Student: The target is a GYD domain-containing protein from Pseudomonadota. Its sequence is: MAKYVLLANWTDQGARNAKDTVTRGRAVQELFASLGVNAREFFWTMGQYDAVLIIDAPDDETVMKAAVAVAAQGNLRTTTLRALSEQEMERVLSELQ

The binder is an antibody Fv, starting from: VH: QVQLVQSGAEVKKPGASVKVSCKGSGYGFGINTIHWVRQAPGQRLEWIGEILIIFDIKKYNQKFKGRVTLTVDISASTAYMELSSLRSEDTAVYYCARTIYSLLGLRQIWGQGTLVTVSS VL: DVVMTQSPLSLPVTPGEPASISCRSSQSLYDKDEVAIVNWYLQKPGQSPQLLIYGDSVRESGVPDRFSGSGSGTDFTLKISRVEAEDVGVYYCMQRTASSSTFGQGTKVEIK

Computed backbone of the complex, before any changes:
Amino acid sequence: MAKYVLLANWTDQGARNAKDTVTRGRAVQELFASLGVNAREFFWTMGQYDAVLIIDAPDDETVMKAAVAVAAQGNLRTTTLRALSEQEMERVLSELQ
Amino acid sequence: QVQLVQSGAEVKKPGASVKVSCKGSGYGFGINTIHWVRQAPGQRLEWIGEILIIFDIKKYNQKFKGRVTLTVDISASTAYMELSSLRSEDTAVYYCARTIYSLLGLRQIWGQGTLVTVSS
Amino acid sequence: DVVMTQSPLSLPVTPGEPASISCRSSQSLYDKDEVAIVNWYLQKPGQSPQLLIYGDSVRESGVPDRFSGSGSGTDFTLKISRVEAEDVGVYYCMQRTASSSTFGQGTKVEIK
């Protein structure tokens, strides 16, 4: 499993019903689980983004399918970051000349 | 009102196939998940499989070992479940269900059920 | 290969009293590399099933707040704080994973 960070913003549709965003977040986690994507953490955030998800997934293709499936619901837009653990980053740096 | 309407009851002989339809209403059929579940007389619910329509991602209960085929006609808002090589043990009510990701979270709408009877 | 075991299988109740239904998975649902959840369903006499609880504990829209779901690992519970006459029927738990879903045996709830 690889780690990813999804940065999310509400669309206009999503914002009009923001009071239900917690229940909607749990529905997103159900959809992700059905695709084999584990939403470990779900945060509603201040600032540039409205929510941040910390997810584990088997590969990039699975994450892309999950992101598209969520975006197709019309409530969120996402930007995906591949995240490296400390151990993964240490492996990368071990090759530094 | 969002509804799922299933095709009518069927009587089949062993070895035949049956194809049950599940027609949705409302918008967004193409971004839903369609689930198929059956219930033999007096028995528990049994999951058959499901399809996430947007990517044609299909999952099947291994018990059926390739006897089940799930398809969707998005333009007709209709899902199909085909079960081949029918046996008397396949006599059951077959349900479809539609998972909708709404502004209020997850909603699930169930069809009325289709009785399939397998007898000689 | 998951087996979901419900207890009790039959639950006679008096209206106004609480009820509790348990469901146990043969495998842990919270394996670090495995994604799994439990849903709860009600099938009223002569009707199609209906979803009550998804994601272990979230009520579907329109489900009364007297219904609650809880649990973790292999043990899950559905509670009805005050049973009403319209709550009769068969309750099912269901485990969902990335590859499959499995129903429990069902718990028949009926008025004494």
């Amino acid at each position: 499993m690889a780690k990813y960070v999804l940065l999310a913003n509400w669309t206009d549709q999503g914002a009009r019903n923001a009071k239900d965003t917690v229940t909607r977040g749990r529905a997103v986690q159900e959809l992700f689980a059905s695709l084999g994507v584990n939403a470990r953490e779900f945060f509603w955030t201040m600032g540039q983004y409205d929510a941040v998800l910390i997810i584990d997934a088997p590969d990039d293709e699975t994450v892309m399918k999950a992101a598209v499936a969520v975006a197709a619901q019309g409530n969120l837009r996402t930007t995906t970051l591949r995240a490296l653990s400390e151990q993964e980053m240490e492996r990368v740096l071990s090759e530094l000349q | 009102q969002v509804q799922l309407v299933q095709s009518g009851a069927e009587v089949k002989k062993p070895g035949a196939s049956v194809k049950v339809s599940c027609k949705g209403s409302g918008y967004g059929f193409g971004i839903n998940t369609i689930h198929w579940v059956r219930q033999a007389p007096g028995q528990r619910l049994e999951w058959i499989g499901e399809i996430l329509i947007i990517f044609d991602i299909k999952k099947y209960n291994q018990k059926f070992k390739g006897r089940v085929t799930l398809t969707v006609d998005i333009s007709a808002s209709t899902a199909y479940m085909e079960l081949s090589s029918l046996r008397s043990e396949d006599t059951a009510v077959y349900y479809c269900a539609r998972t909708i990701y709404s502004l209020l979270g997850l909603r699930q709408i169930w069809g009325q059920g289709t009785l399939v009877t397998v007898s000689s | 290969d998951v087996v979901m075991t419900q207890s009790p299988l039959s639950l006679p109740v008096t209206p106004g009293e609480p009820a509790s239904i348990s469901c146990r998975s043969s495998q842990s649902l919270y394996d670090k590399d495995e994604v799994a959840i439990v849903n709860w369903y009600l099938q009223k006499p002569g009707q199609s099933p209906q979803l009550l609880i998804y994601g272990d504990s979230v009520r579907e829209s329109g489900v009364p707040d007297r219904f609650s779901g809880s649990g973790s690992g292999t043990d899950f519970t559905l509670k009805i704080s005050r049973v009403e006459a319209e709550d009769v029927g068969v309750y099912y738990c269901m485990q969902r994973t990335a590859s499959s879903s499995t129903f429990g045996q069902g718990t028949k709830v009926e008025i004494k």

Where does it sit on the target?

Tutor: On a largely helical surface, bordered by a loop and a short stretch of strand. All the structures and binding outcomes here are computational estimates, with no measurement behind them. Numbering runs sequentially along each chain, without an antibody scheme. Binder residues carry VH or VL, and unprefixed residues belong to the target.

Student: What does VL R96K, in CDR-L3, do?

Tutor: It is predicted to strengthen binding. The arginine forms a salt bridge with target E30. Lysine keeps that bridge, adds hydrogen bonds to the E30 backbone and to S34, and rests against A33. Its smaller charged tip may fit more closely against this helix. This mutant becomes the parent, the design on which further mutations are made.

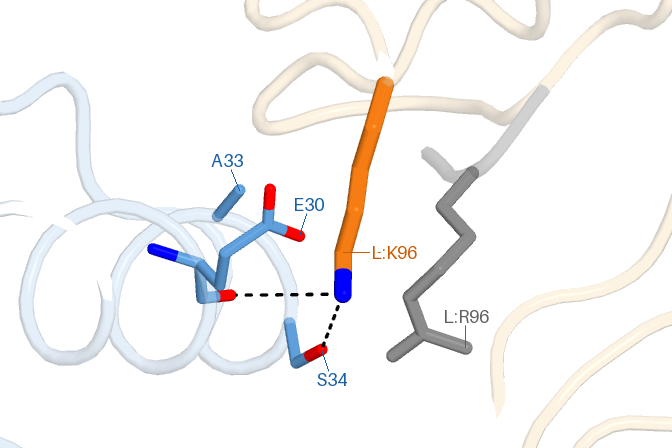
VL R96K beside target E30, A33 and S34, with the old side chain gray, the new one orange and target residues blue. Here and below, any dashes link polar atoms that lie close in one sampled model; a bond that most other predictions lack is treated as absent in the text.

Student: How about VH Y101F, in CDR-H3?

Tutor: That mutant is predicted to bind worse, so the parent stays. Tyrosine lies against target L31 and Q73, and phenylalanine keeps both while also reaching A27. These contacts do not explain why removing the hydroxyl is costly here.

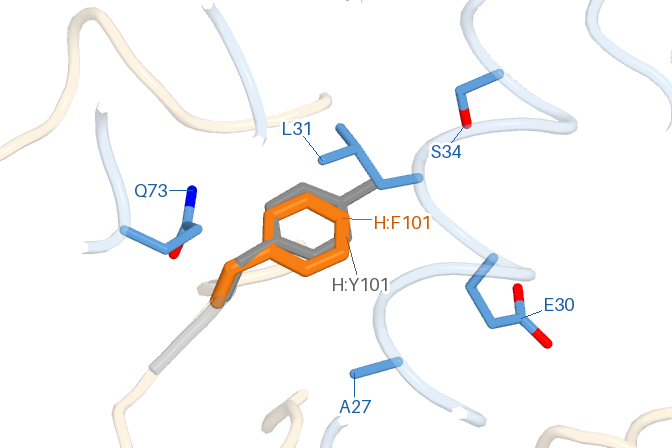
VH Y101F with target A27, L31 and Q73.

Student: And VL D56Y, in CDR-L2?

Tutor: It is expected to hurt, and is not kept. The aspartate pairs with target R26 in a salt bridge, whereas the neutral tyrosine only grazes it. Losing that charge pair probably outweighs the contacts that VH picks up elsewhere.

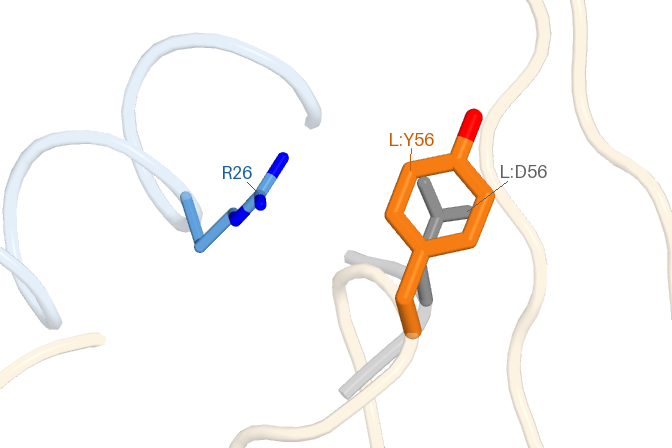
VL D56Y next to target R26.

Student: What happens with VH I57E/L103D together with VL V58E?

Tutor: Predicted binding is about the same, and the parent stays. VH E57 still touches target L35 and adds a salt bridge to K65. VH D103 trades packing against Q13 and N17 for a hydrogen bond to N17 and a backbone hydrogen bond with R24. VL E58 remains against T23 and R26, now hydrogen bonding to T23. The cost of pulling charged groups out of water may offset the new bonds, but the individual effects cannot be separated.

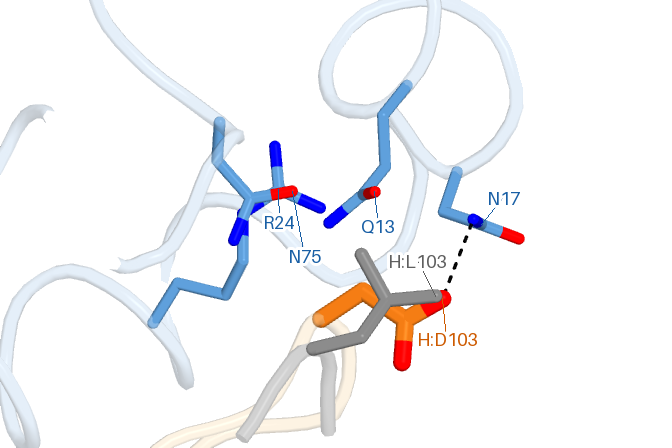
VH L103D among target Q13, N17, R24 and N75.

Student: What about VH T33V, in CDR-H1?

Tutor: This one is predicted to bind far better and becomes the parent. Threonine and valine both merely brush target S34, so direct contact does not explain it. Nearby, however, VH I31 gains packing against L31 and A69, and VH F55 against L35. Replacing a hydroxyl with a methyl may help these neighbors settle onto the target's hydrophobic patch.

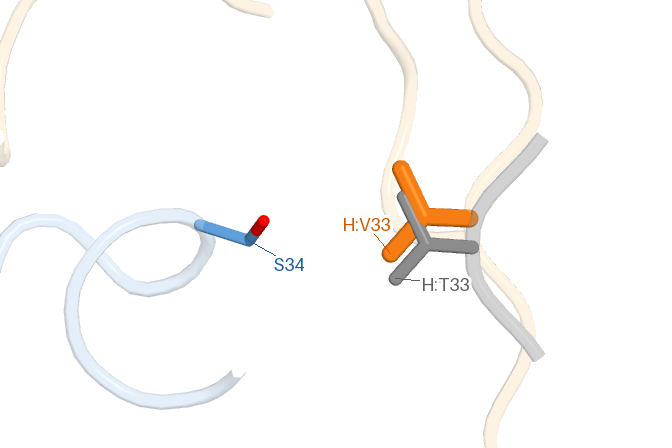
VH T33V near target S34.

Student: How does VH Y101F/L103H with VL V38I fare?

Tutor: It is expected to be a stronger binder, and all three mutations carry forward in the new parent. VH F101 stays against target E30 and L31, without the hydrogen bond that the tyrosine now makes to the L31 backbone. VH H103 keeps the leucine's contact with Q13 and its backbone hydrogen bond with N75. Neither residue at VL 38 touches the target consistently. The contacts leave the gain unexplained, and no single mutation can take the credit, particularly as VH Y101F alone is unfavorable in an earlier parent.

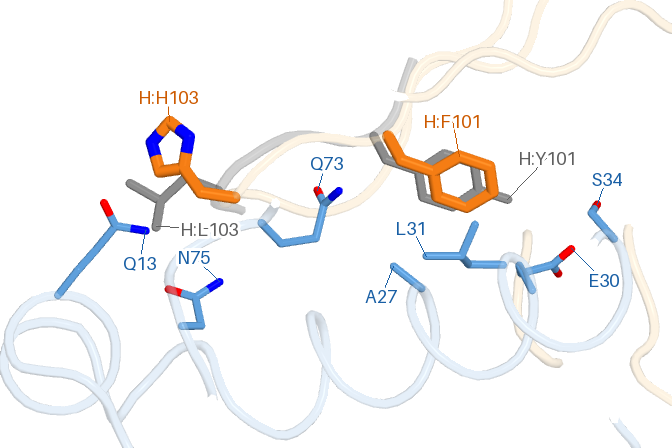
VH Y101F/L103H with target Q13, E30, L31 and N75.

Student: What if VL K96R restores the arginine?

Tutor: Little change in binding is predicted, so lysine stays. Arginine retains the salt bridge with target E30 and the hydrogen bond to S34, but loses the E30 backbone bond and the A33 contact. Gains elsewhere, including a hydrogen bond from VL N39 to E30, may compensate. Lysine's earlier advantage seems to depend on its surroundings.

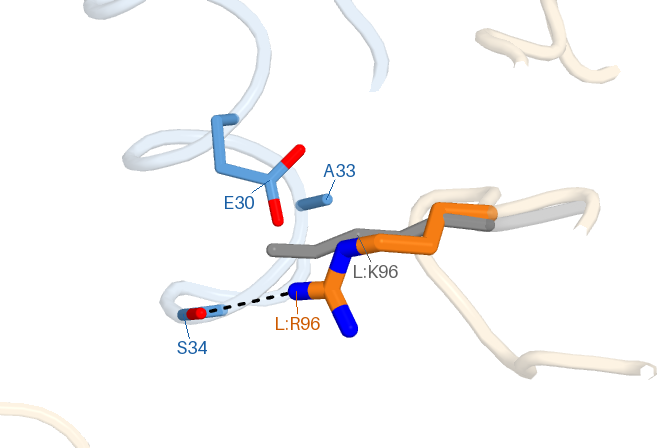
VL K96R beside target E30, A33 and S34.

Student: What does VH I31N do in CDR-H1?

Tutor: It is expected to neither help nor hurt, and is not adopted. Like isoleucine, asparagine touches target A69, and it adds contact with L31 and a hydrogen bond to the A69 backbone. Meanwhile VH F55 loses its hold on L35, which may cancel the benefit.

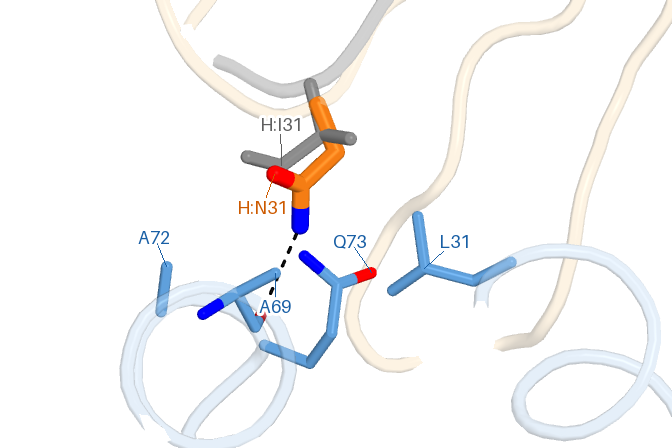
VH I31N with target L31, A69, A72 and Q73.

Student: And VH G105M combined with VL D33W/Y54D?

Tutor: That mutant is predicted to bind far worse and is dropped. It cannot be placed reliably on the target, so its contacts are unknown. In the parent, VL D33 forms a salt bridge with R40 and backbone hydrogen bonds with N38 and R40, VL Y54 covers A27 and E30, and VH G105 just skims A27. A lost charge pair, an acid near E30 or crowding from methionine could each contribute.

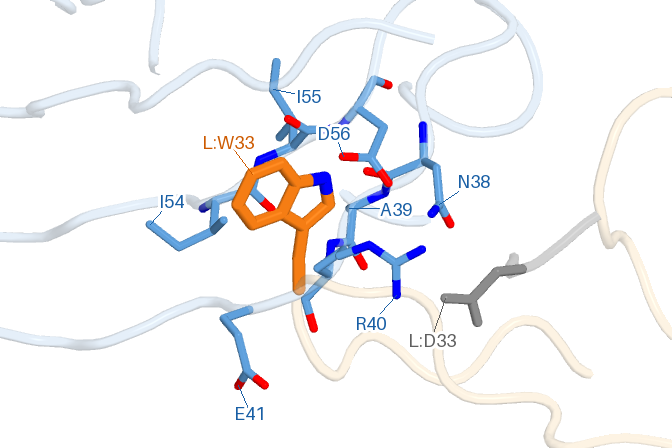
VL D33W laid onto the parent's pose, near target N38, A39 and R40.

Student: How about VH H103N, in CDR-H3?

Tutor: Modelled binding hardly moves, and histidine stays. Asparagine gives up the packing against target Q13 but preserves the backbone hydrogen bond with N75. That suggests the side chain's contact with Q13 contributes little.

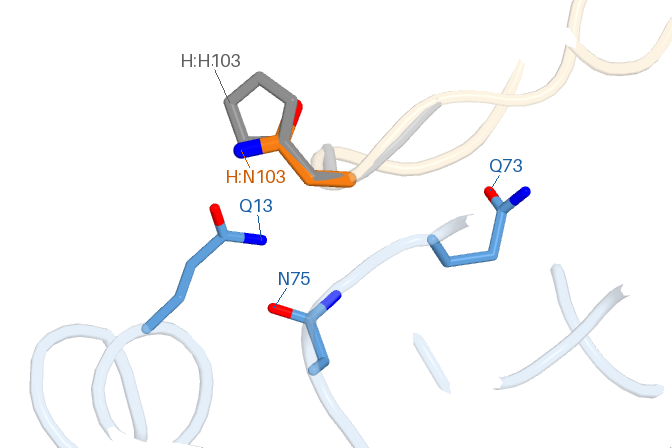
VH H103N beside target Q13, Q73 and N75.

Student: What comes of VH F101Y with VL Y54R/D56E?

Tutor: The combination is predicted to destabilize the complex greatly, so the parent stands. VL E56 keeps the salt bridge to target R26, and VL R54 keeps contact with A27 and E30 while adding a bridge to E30. But the ring at VH 101 leaves E30 and L31 for R24, VH I31 moves from A69 to A72 and Q73, and VH F55 loses L35. VH appears to slip along the hydrophobic patch, a loss that an extra salt bridge may not repay. Which mutation causes this is unclear.

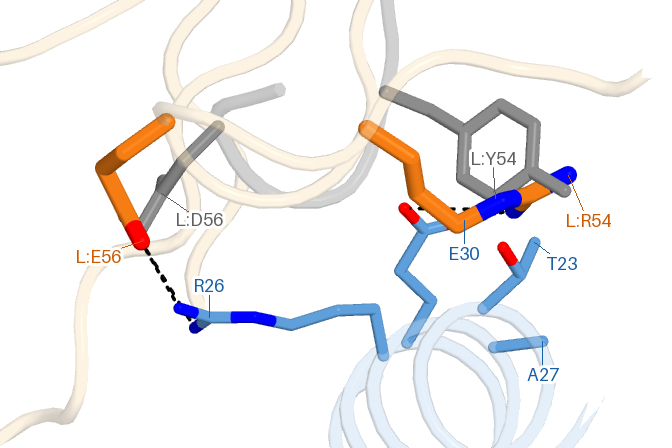
VL Y54R/D56E with target T23, R26, A27 and E30.

Student: What about VH V33H?

Tutor: It is predicted to weaken binding, and valine stays. Histidine makes a hydrogen bond to target S34, which valine hardly reaches. Since valine outperforms both threonine and histidine, this position probably suits a small nonpolar side chain, even with a hydrogen bond on offer.

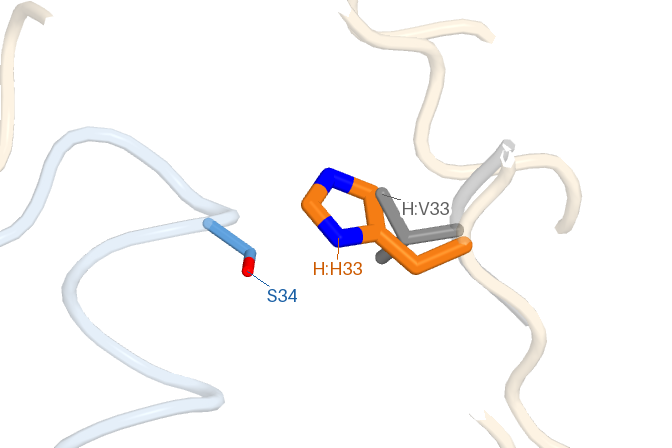
VH V33H near target S34.

Student: And VL S57R, in CDR-L2?

Tutor: Binding is expected to stay much the same, so the parent is unchanged. Serine has only a glancing contact with target R26. Arginine lies against it but brings like charges together, and the packing and repulsion may roughly balance.

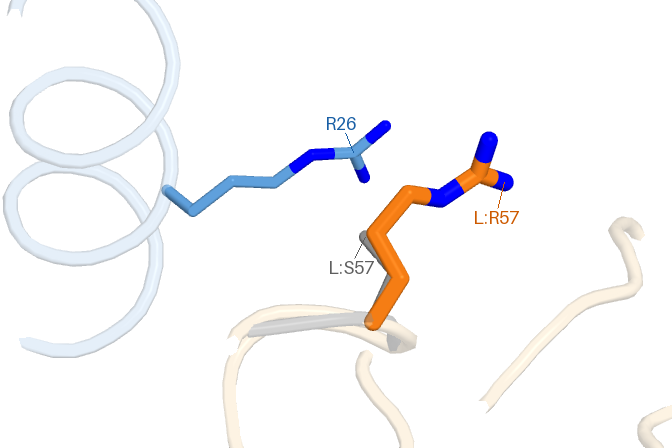
VL S57R next to target R26.

Student: How does VH F55D, in CDR-H2, fare?

Tutor: It is expected to be a weaker binder and is set aside. The phenylalanine spans target L35, K65 and V68. Aspartate touches only K65, without forming a salt bridge. A nearby lysine seems a poor reason to put an acid on an otherwise hydrophobic surface.

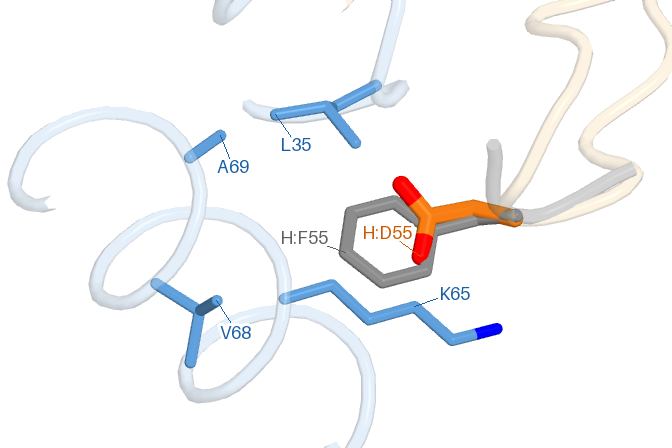
VH F55D with target L35, K65, V68 and A69.

Student: What about VH F55I at the same position?

Tutor: Worse binding is predicted here too, so phenylalanine stays. Isoleucine holds on to target L35 and K65 but loses V68. Hydrophobicity alone appears insufficient, and the ring's reach probably matters.

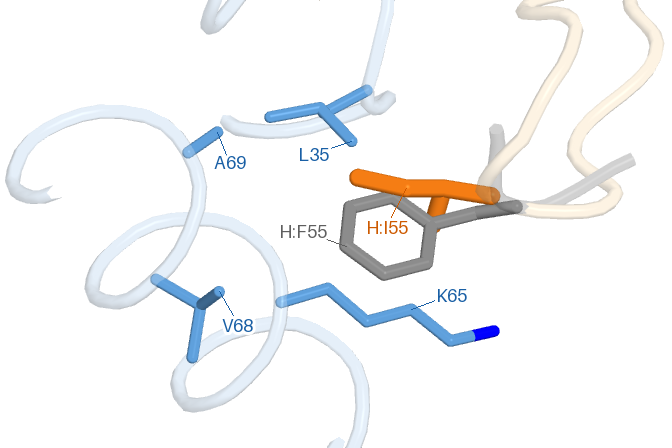
VH F55I with target L35, K65, V68 and A69.

Student: What does VL N39Y do in CDR-L1?

Tutor: It is predicted to destabilize the complex and is not kept. Asparagine sits at the fringe of target E30, while tyrosine presses against it and donates a hydrogen bond. However, VL K96 loses both its salt bridge and its backbone hydrogen bond to E30. The bulky ring seems to displace a more valuable partner.

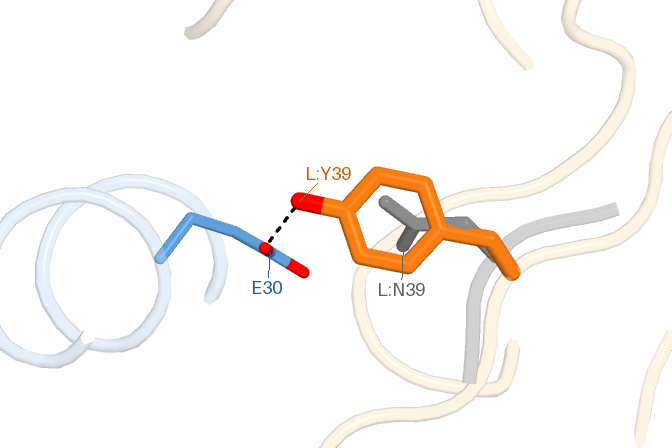
VL N39Y beside target E30.

Student: And VL I37N, in the same loop?

Tutor: That mutation is expected to hurt badly, and the parent stays. Isoleucine nestles against target Q29 and E30, whereas asparagine makes only faint contact with R26 and Q29. Backbone hydrogen bonds linking E30 to VL G55 and VL K96 also disappear. The isoleucine probably covers the nonpolar stems of these polar target residues and steadies the bonds around them.

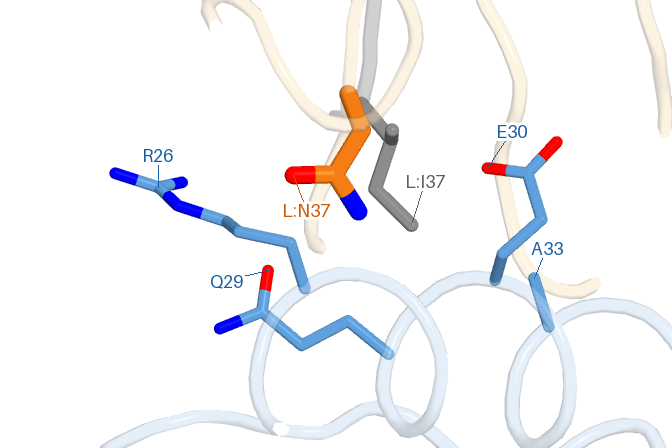
VL I37N with target R26, Q29, E30 and A33.

Student: Which design comes out best overall?

Tutor: The one carrying VH T33V/Y101F/L103H and VL V38I/R96K. It is predicted to bind far better than the start, with a confidently modelled interface. Its sequence is: VH: QVQLVQSGAEVKKPGASVKVSCKGSGYGFGINVIHWVRQAPGQRLEWIGEILIIFDIKKYNQKFKGRVTLTVDISASTAYMELSSLRSEDTAVYYCARTIFSHLGLRQIWGQGTLVTVSS VL: DVVMTQSPLSLPVTPGEPASISCRSSQSLYDKDEVAIINWYLQKPGQSPQLLIYGDSVRESGVPDRFSGSGSGTDFTLKISRVEAEDVGVYYCMQKTASSSTFGQGTKVEIK

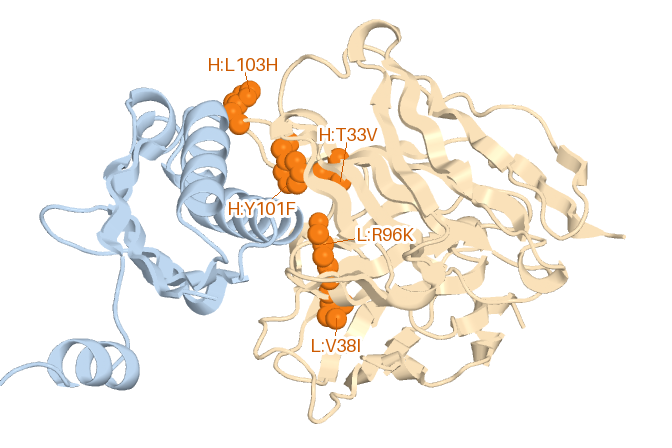
The whole final complex, with the target pale blue, the binder pale orange and side chains that differ from the start as orange spheres.

Student: So what does this target want from a binder?

Tutor: The predictions favor nonpolar cover over target L31, L35, V68 and A69. That means an aromatic ring at VH 55, flanked by VH L52 and VH I57, and a small nonpolar residue at VH 33. A ring at VH 101 lies against E30 and L31, though the choice between phenylalanine and tyrosine seems to depend on context.

They also favor complementary charges beside that patch: lysine or arginine at VL 96 for target E30, and an acid at VL 56 for R26, with hydrophobic VL I37 against Q29 and E30. VL D33 at R40 and VL Y54 over A27 look worth keeping, though neither is changed alone. VH 31, VH 103 and VL 57 appear more tolerant.

The predictions argue against shrinking VH F55, making VH 33 or VL 37 polar, removing the acid that faces R26, or crowding E30 with a bulky residue at VL 39. An added hydrogen bond or salt bridge is not expected to help when it comes at the cost of this packing and charge pairing.